Scientist: The target is a serine/threonine protein kinase from Mycolicibacterium insubricum, possibly just one domain: MLPPGIDGNGCAPDTAGSTQPSIVCKGSGTAGDPSRLTLTGAGDKAGLDAAFNQVVNRTKVVLCPGNIQSPGPWRRSAAPQVSAGTLMCGWQDKTPVVAWTDESRLLVVVAEGAPGVDALTALYRWWTTHS

The starting nanobody, numbered sequentially, is: QVQLVESGGGLVQTGGSLRLSCAASGRIDSDYLMGWFRQAPGKEREFVSSISWDGSYTFYANSVKGRFTISRDNAKNTVYLQMNSLKAEDTAVYYCAAFGGPIAGWGDSEAAKYWGQGTQVTVSS

The predicted pose of the binder on its target:
Amino acid sequence: MLPPGIDGNGCAPDTAGSTQPSIVCKGSGTAGDPSRLTLTGAGDKAGLDAAFNQVVNRTKVVLCPGNIQSPGPWRRSAAPQVSAGTLMCGWQDKTPVVAWTDESRLLVVVAEGAPGVDALTALYRWWTTHS
Amino acid sequence: QVQLVESGGGLVQTGGSLRLSCAASGRIDSDYLMGWFRQAPGKEREFVSSISWDGSYTFYANSVKGRFTISRDNAKNTVYLQMNSLKAEDTAVYYCAAFGGPIAGWGDSEAAKYWGQGTQVTVSS
């Protein structure tokens, strides 16, 4: 299951570095869009949390743009009473990262953007329209 | 396409009340969360309150909880913010916003799909 607005054409299984099934997708090339998306499926909530924590542990975590808690809950506007998962914003070296879990699909998604001064804000703005 | 127009701002004394309205032009999907933000001079825009489509769930910033009430009238395509016990700290431009996608926390101005032009609220002592 791909996040909304993500085309499956440029996606391939990730055969290295993960203990859980992963797909890596290339970005659109549009400025502000991710250059790389990694989707990791989990078998249950514990596996989901473990996979997400691995991403957090390799990331220099910062507040999401607008001083939003990171990691922290995110929600769908259609069902705001229930957390849909956990969202984290940060940096892996010079690469901006927005990563989140979708608990209903048991997915961890990691979006990586191109480096740049406002790159994390641009990537986060992309996330607000693609989850 | 949705356009949001705020009204009801003005000058009011400390302890007074004011009711803001946000009229939406066009159809708001039943999936949309509607909300109010405010921005005081020299400060970042901050979350005030939000309400689900059917009105079942309301959310408030701690600074306004107990004093402000959000409501909506879907027949009029309008959201209201009743502001009671106003304080000088409530002085700001108040903006209506609509959210159709994911939201991180409740103060996520970056997630808003549509914004109004704002209405000024000034609280004097």

Where is the site?

Colleague: It spans the target's Pro65 to Ile68 loop, the stretch from Pro73 to Gln81, and the largely helical end from Thr121 to Ser131. All structures and binding changes here come from computation, not measurement. Each variant is compared with the best design so far, the reference.

Scientist: True or false: Glu110→Ile + Ala111→Gly, in CDR3, would favor binding.

Colleague: True, as predicted, so it becomes the reference. Glu110 packs against target Tyr124 and forms a salt bridge with Arg125. Isoleucine gives up the charge but lies against both, plus target Pro65, suggesting that nonpolar packing suits this patch. Position 111 grazes target Thr128 either way.

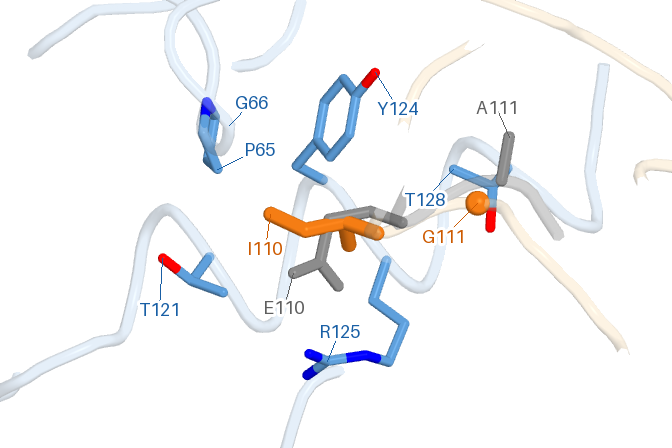
Glu110→Ile + Ala111→Gly near target Pro65, Tyr124 and Arg125, with old side chains gray, new ones orange and target residues blue. Dashes in these pictures mark polar contacts in a single prediction; the description keeps to bonds found in a majority of the models.

Scientist: Does Trp106→Pro + Asp108→Asn leave binding intact?

Colleague: No, predicted binding is badly impaired. In the reference, Trp106 rests on target Arg75, while Asp108 touches target Ile68 and hydrogen-bonds to Tyr124. The variant has no reliable placement, so the cause is unclear.

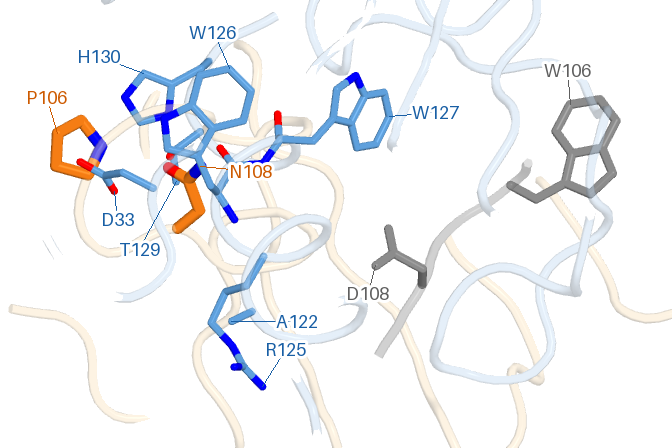
Trp106→Pro + Asp108→Asn, overlaid on the reference pose, with target Arg125, Trp126 and Trp127.

Scientist: I'm curious whether Tyr57→Gln + Gly101→Ser + Asp108→Ile holds the target more firmly.

Colleague: No, far less firmly in the model, with no dependable pose. Tyr57, in CDR2, leans on target Gln81, and Gly101's backbone hydrogen-bonds to target Ser77. A side chain might crowd that close approach, though isoleucine also removes Asp108's hydrogen-bonding group.

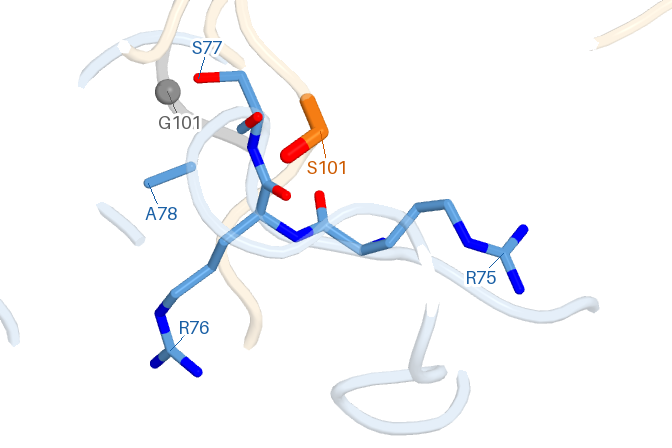
Gly101→Ser, overlaid on the reference pose, with target Arg75 to Ala78.

Scientist: Tell me whether Phe59→Pro + Pro102→Glu gains or loses affinity.

Colleague: It loses much of its predicted affinity, and its placement is uncertain. Phe59 contacts target Pro80, and Pro102 nestles among target Trp74, Trp127, Thr128 and Ser131. That aromatic hollow probably suits a compact ring better than a carboxylate.

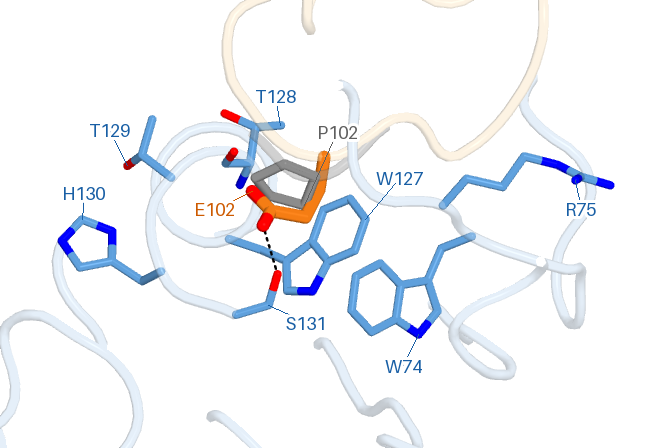
Pro102→Glu with target Trp74, Trp127, Thr128 and Ser131.

Scientist: True or false: Asp31→Ser + Tyr57→Glu + Ile103→Val + Gly107→Asp would favor binding.

Colleague: False; it is predicted to disfavor binding strongly, leaving no trustworthy pose. Asp31, in CDR1, meets target Ser77 and Ala78, while Ile103 pairs backbones with target Arg75. Valine could keep that pairing, so lost packing or the new acidic residues may matter more.

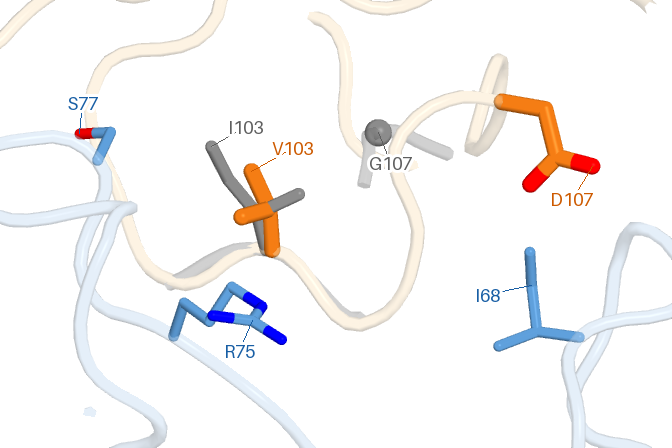
Ile103→Val + Gly107→Asp with target Ile68, Arg75 and Ser77.

Scientist: Does Asp31→Leu + Gly101→Ser leave binding intact?

Colleague: No, modelled binding falls sharply and the pose is unresolved. Both original residues hydrogen-bond to target Ser77. Serine at 101 again accompanies a loss, though leucine could contribute.

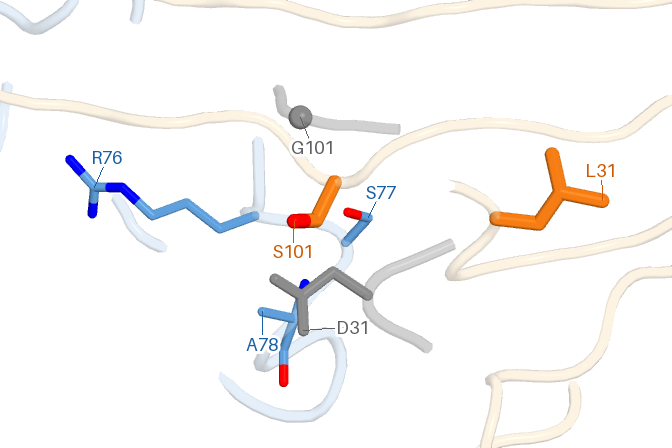
Asp31→Leu + Gly101→Ser, overlaid on the reference pose, with target Arg76, Ser77 and Ala78.

Scientist: Would Asp31→Asn + Gly100→Ser bind more firmly?

Colleague: Yes, more firmly by prediction, and both replacements are kept. Asn31 retains the backbone bond to target Ser77 but stops packing on Ala78, while binder Ser52 gains contact with target Pro80. Ser100, like the glycine, only brushes the target; it may steady the loop.

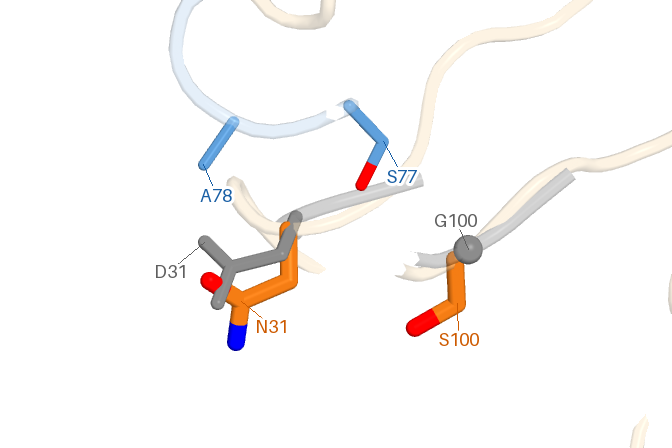
Asp31→Asn + Gly100→Ser with target Ser77 and Ala78.

Scientist: Does Ser100→Gly + Gly101→Arg + Ile103→Asp + Gly111→His gain or lose affinity?

Colleague: It loses heavily in the prediction, with no credible pose. Gly101 and Ile103 hold the backbone of target Ser77 and Arg75. Arginine's bulk or the loss of isoleucine's nonpolar surface could upset that arrangement.

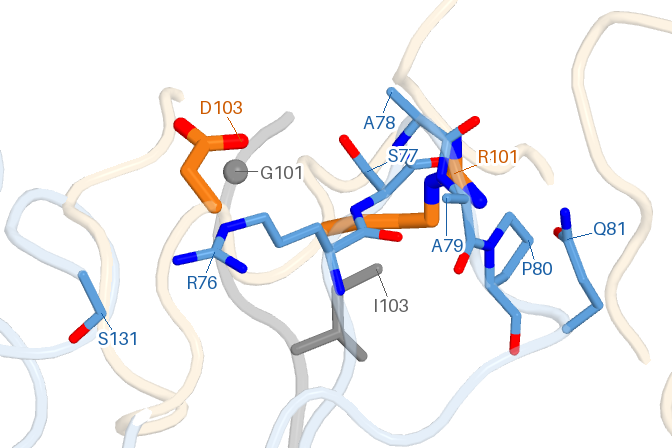
Gly101→Arg + Ile103→Asp, overlaid on the reference pose, with target Arg76 to Gln81.

Scientist: True or false: Leu33→Tyr + Tyr57→Met + Gly101→Arg + Ile110→Val would favor binding.

Colleague: False; computed binding is far weaker, without a clear placement. Leu33 sits against target Ser77 and Pro80, where tyrosine may be too large, and valine shortens the side chain facing target Pro65 and Tyr124. Gly101 is also replaced again.

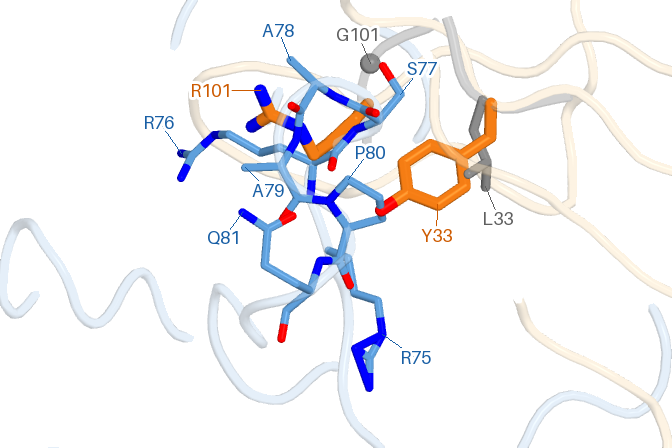
Leu33→Tyr + Gly101→Arg, overlaid on the reference pose, with target Ser77 and Pro80.

Scientist: Does Asn31→Pro + Pro102→Met + Ala104→Pro + Gly105→Ala leave binding intact?

Colleague: No, predicted binding suffers greatly, and no pose is convincing. Pro102 and Ala104 rest on target Trp127, and Gly105's backbone bonds to target Pro73 and Arg75. Moving the proline and removing the glycine probably reshapes this turn.

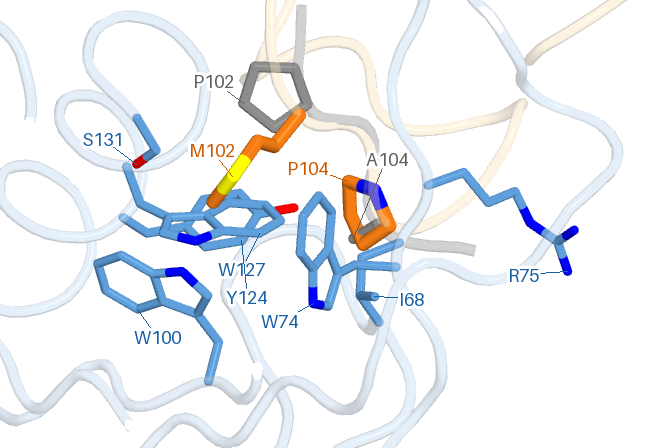
Pro102→Met + Ala104→Pro with target Trp74, Arg75 and Trp127.

Scientist: I wonder whether Trp106→Pro + Gly107→Phe + Asp108→Asn holds the target more firmly.

Colleague: Yes, the model has it bound more firmly, making it the reference. Trp106 and Gly107 have no stable contact beforehand, the new residues only graze the target, and position 108 loses its bond to target Tyr124. Elsewhere, binder Ile103 gains packing on target Arg75, and binder Lys113 on target Thr129. Two of these replacements fared badly earlier, so Phe107 or the intervening Asn31 and Ser100 may change how the loop accommodates them.

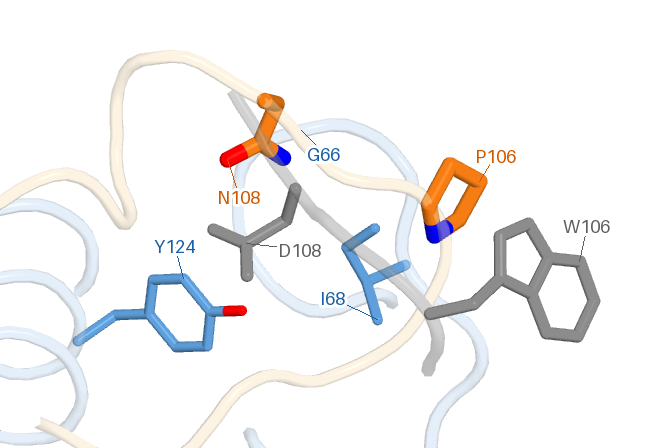
Trp106→Pro + Asp108→Asn with target Gly66, Ile68 and Tyr124.

Scientist: Tell me whether Ser100→Gly + Ile110→Ala + Gly111→Ala gains or loses affinity.

Colleague: Its predicted affinity drops steeply. Alanine at 110 no longer reaches target Pro65 and Tyr124, Gly101 loses its backbone pairing with target Ser77, and Lys113 leaves target Thr129. Lost nonpolar packing is a plausible contributor.

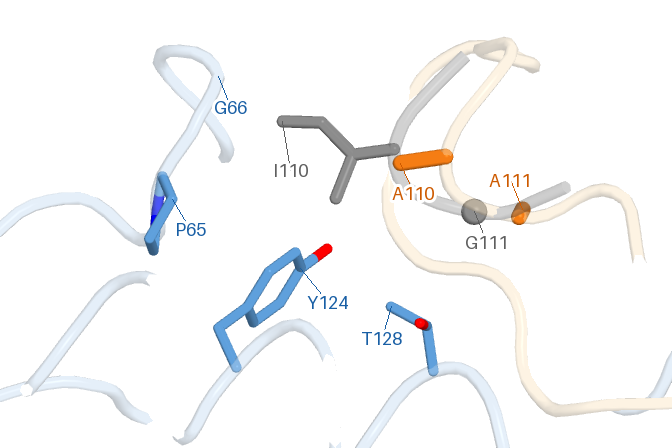
Ile110→Ala + Gly111→Ala with target Pro65, Tyr124 and Thr128.

Scientist: True or false: Phe99→Pro + Phe107→Gly would favor binding.

Colleague: False; expected binding is much weaker, with the placement in doubt. The phenylalanines only skim target Ser77 and Arg75, respectively, so contacts explain little. Loop shape may be responsible.

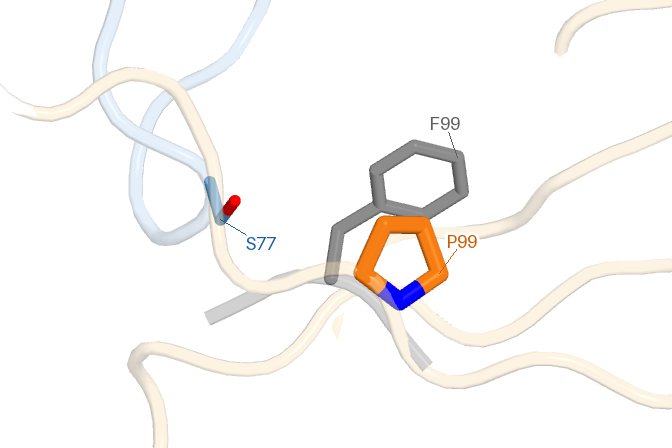
Phe99→Pro, overlaid on the reference pose, with target Ser77.

Scientist: Does Ser30→Met + Ala104→Gln + Phe107→Pro + Ala112→Leu leave binding intact?

Colleague: No, it is severely impaired in the model, with no settled pose. Of these, only Ala104 packs closely, against target Trp127, where a longer, polar glutamine may fit poorly. Phe107 is also lost again.

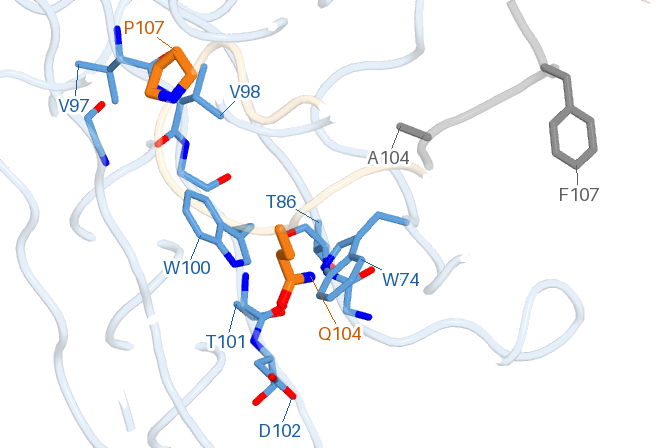
Ala104→Gln + Phe107→Pro, overlaid on the reference pose, with target Trp74 and Trp100.

Scientist: Would Asp54→Ser + Phe99→Lys + Ser109→Pro + Ala112→Val bind more firmly?

Colleague: Yes, it is predicted to, and it becomes the reference. Where Phe99 skims target Ser77, lysine packs along target Thr128 and hydrogen-bonds to it, backbone included, plausibly suiting the exposed oxygens at a helix end. Asn108 gains bonds to target Pro65 and Tyr124, although the Phe59 and Lys113 contacts go. The other new residues make no lasting contact but could help indirectly.

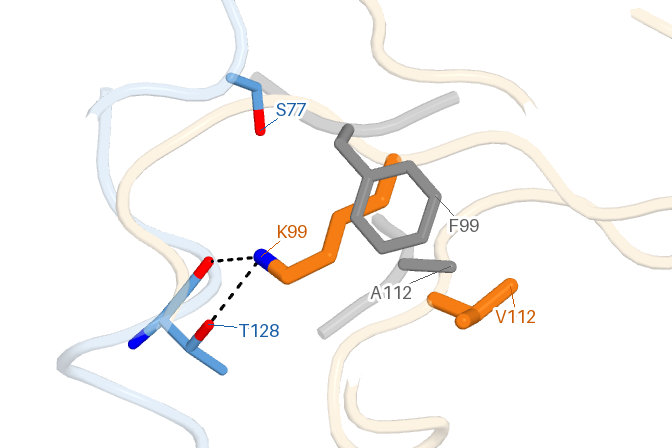
Phe99→Lys + Ala112→Val with target Ser77 and Thr128.

Scientist: Does Ser100→Gly + Gly111→Ala gain or lose affinity?

Colleague: It loses a great deal of computed affinity. Ala111 now presses on target Thr128, Lys99 loses a bond to that residue, and binder Leu33 and Ser52 leave target Pro80. New contacts from binder Tyr57, Phe59 and Ile110 apparently don't compensate. The added methyl or a looser loop may shift the fit.

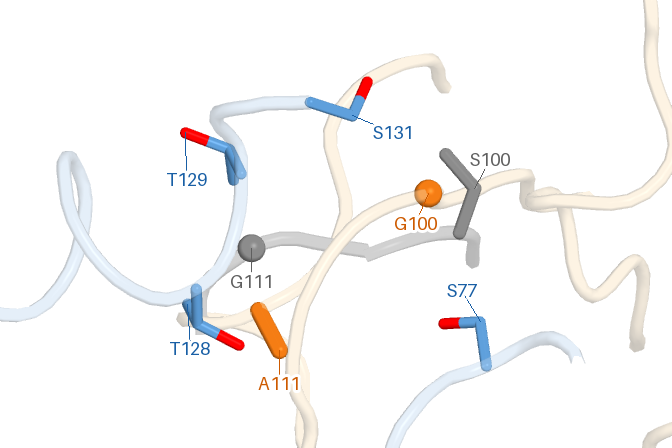
Ser100→Gly + Gly111→Ala with target Ser77, Thr128 and Thr129.

Scientist: True or false: Asn31→Asp + Ile103→Glu + Pro106→Thr would favor binding.

Colleague: False; the prediction strongly disfavors it. Glu103 keeps the backbone pairing with target Arg75 but loses the packing and forms no salt bridge. Thr106 adds a backbone bond to that arginine, while Lys99 loses its bond to target Thr128's backbone. Position 31 stays marginal. Nonpolar contact seems to suit this arginine better than opposite charge.

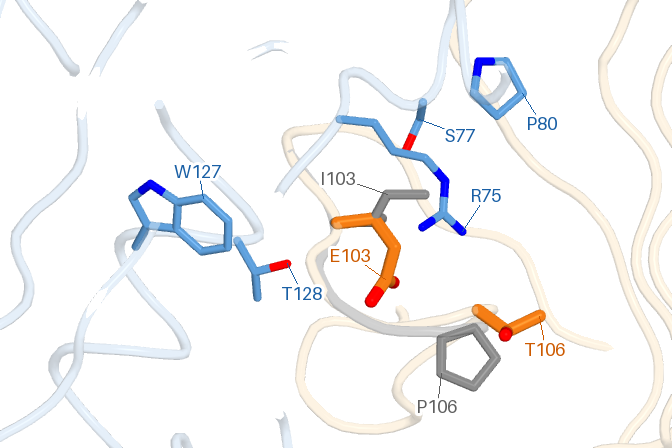
Ile103→Glu + Pro106→Thr with target Arg75, Ser77 and Thr128.

Scientist: Which design is best overall?

Colleague: The reference that introduces Lys99, with a confidently modelled interface and far better predicted binding than the start: QVQLVESGGGLVQTGGSLRLSCAASGRIDSNYLMGWFRQAPGKEREFVSSISWSGSYTFYANSVKGRFTISRDNAKNTVYLQMNSLKAEDTAVYYCAAKSGPIAGPFNPIGVKYWGQGTQVTVSS

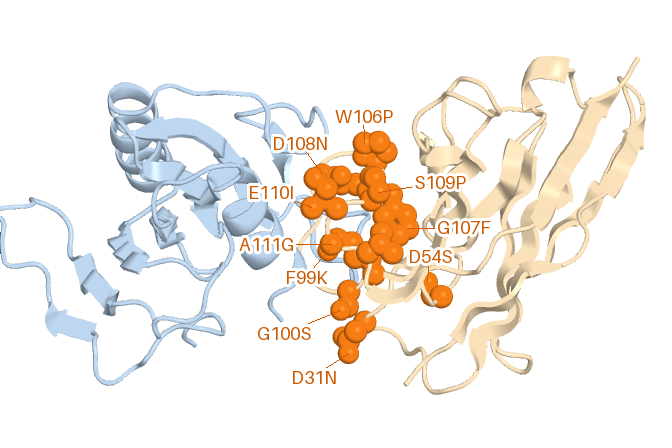
The final complex, target pale blue and binder pale orange, with side chains that differ from the start as orange spheres.

Scientist: What does this target want from a binder?

Colleague: The predictions favor a CDR3 whose backbone bonds to target Arg75 and Ser77 through Gly101, Ile103 and Gly105, with compact Pro102 and Ala104 against target Trp127. They favor nonpolar bulk at 103 and 110, for target Arg75 and the Pro65 and Tyr124 patch, and hydrogen-bonding side chains at 99 and 108, for target Thr128 and Tyr124. Binder Leu33, Ser52 and Tyr57 cover target Pro80, while Ser100, Phe107 and Gly111 may support the loop.

They disfavor side chains at 101, acids at 102 or 103, shrinking Ile110, and glycine at 100 combined with alanine at 111. Every variant carries several replacements, so these preferences for individual positions remain inferences.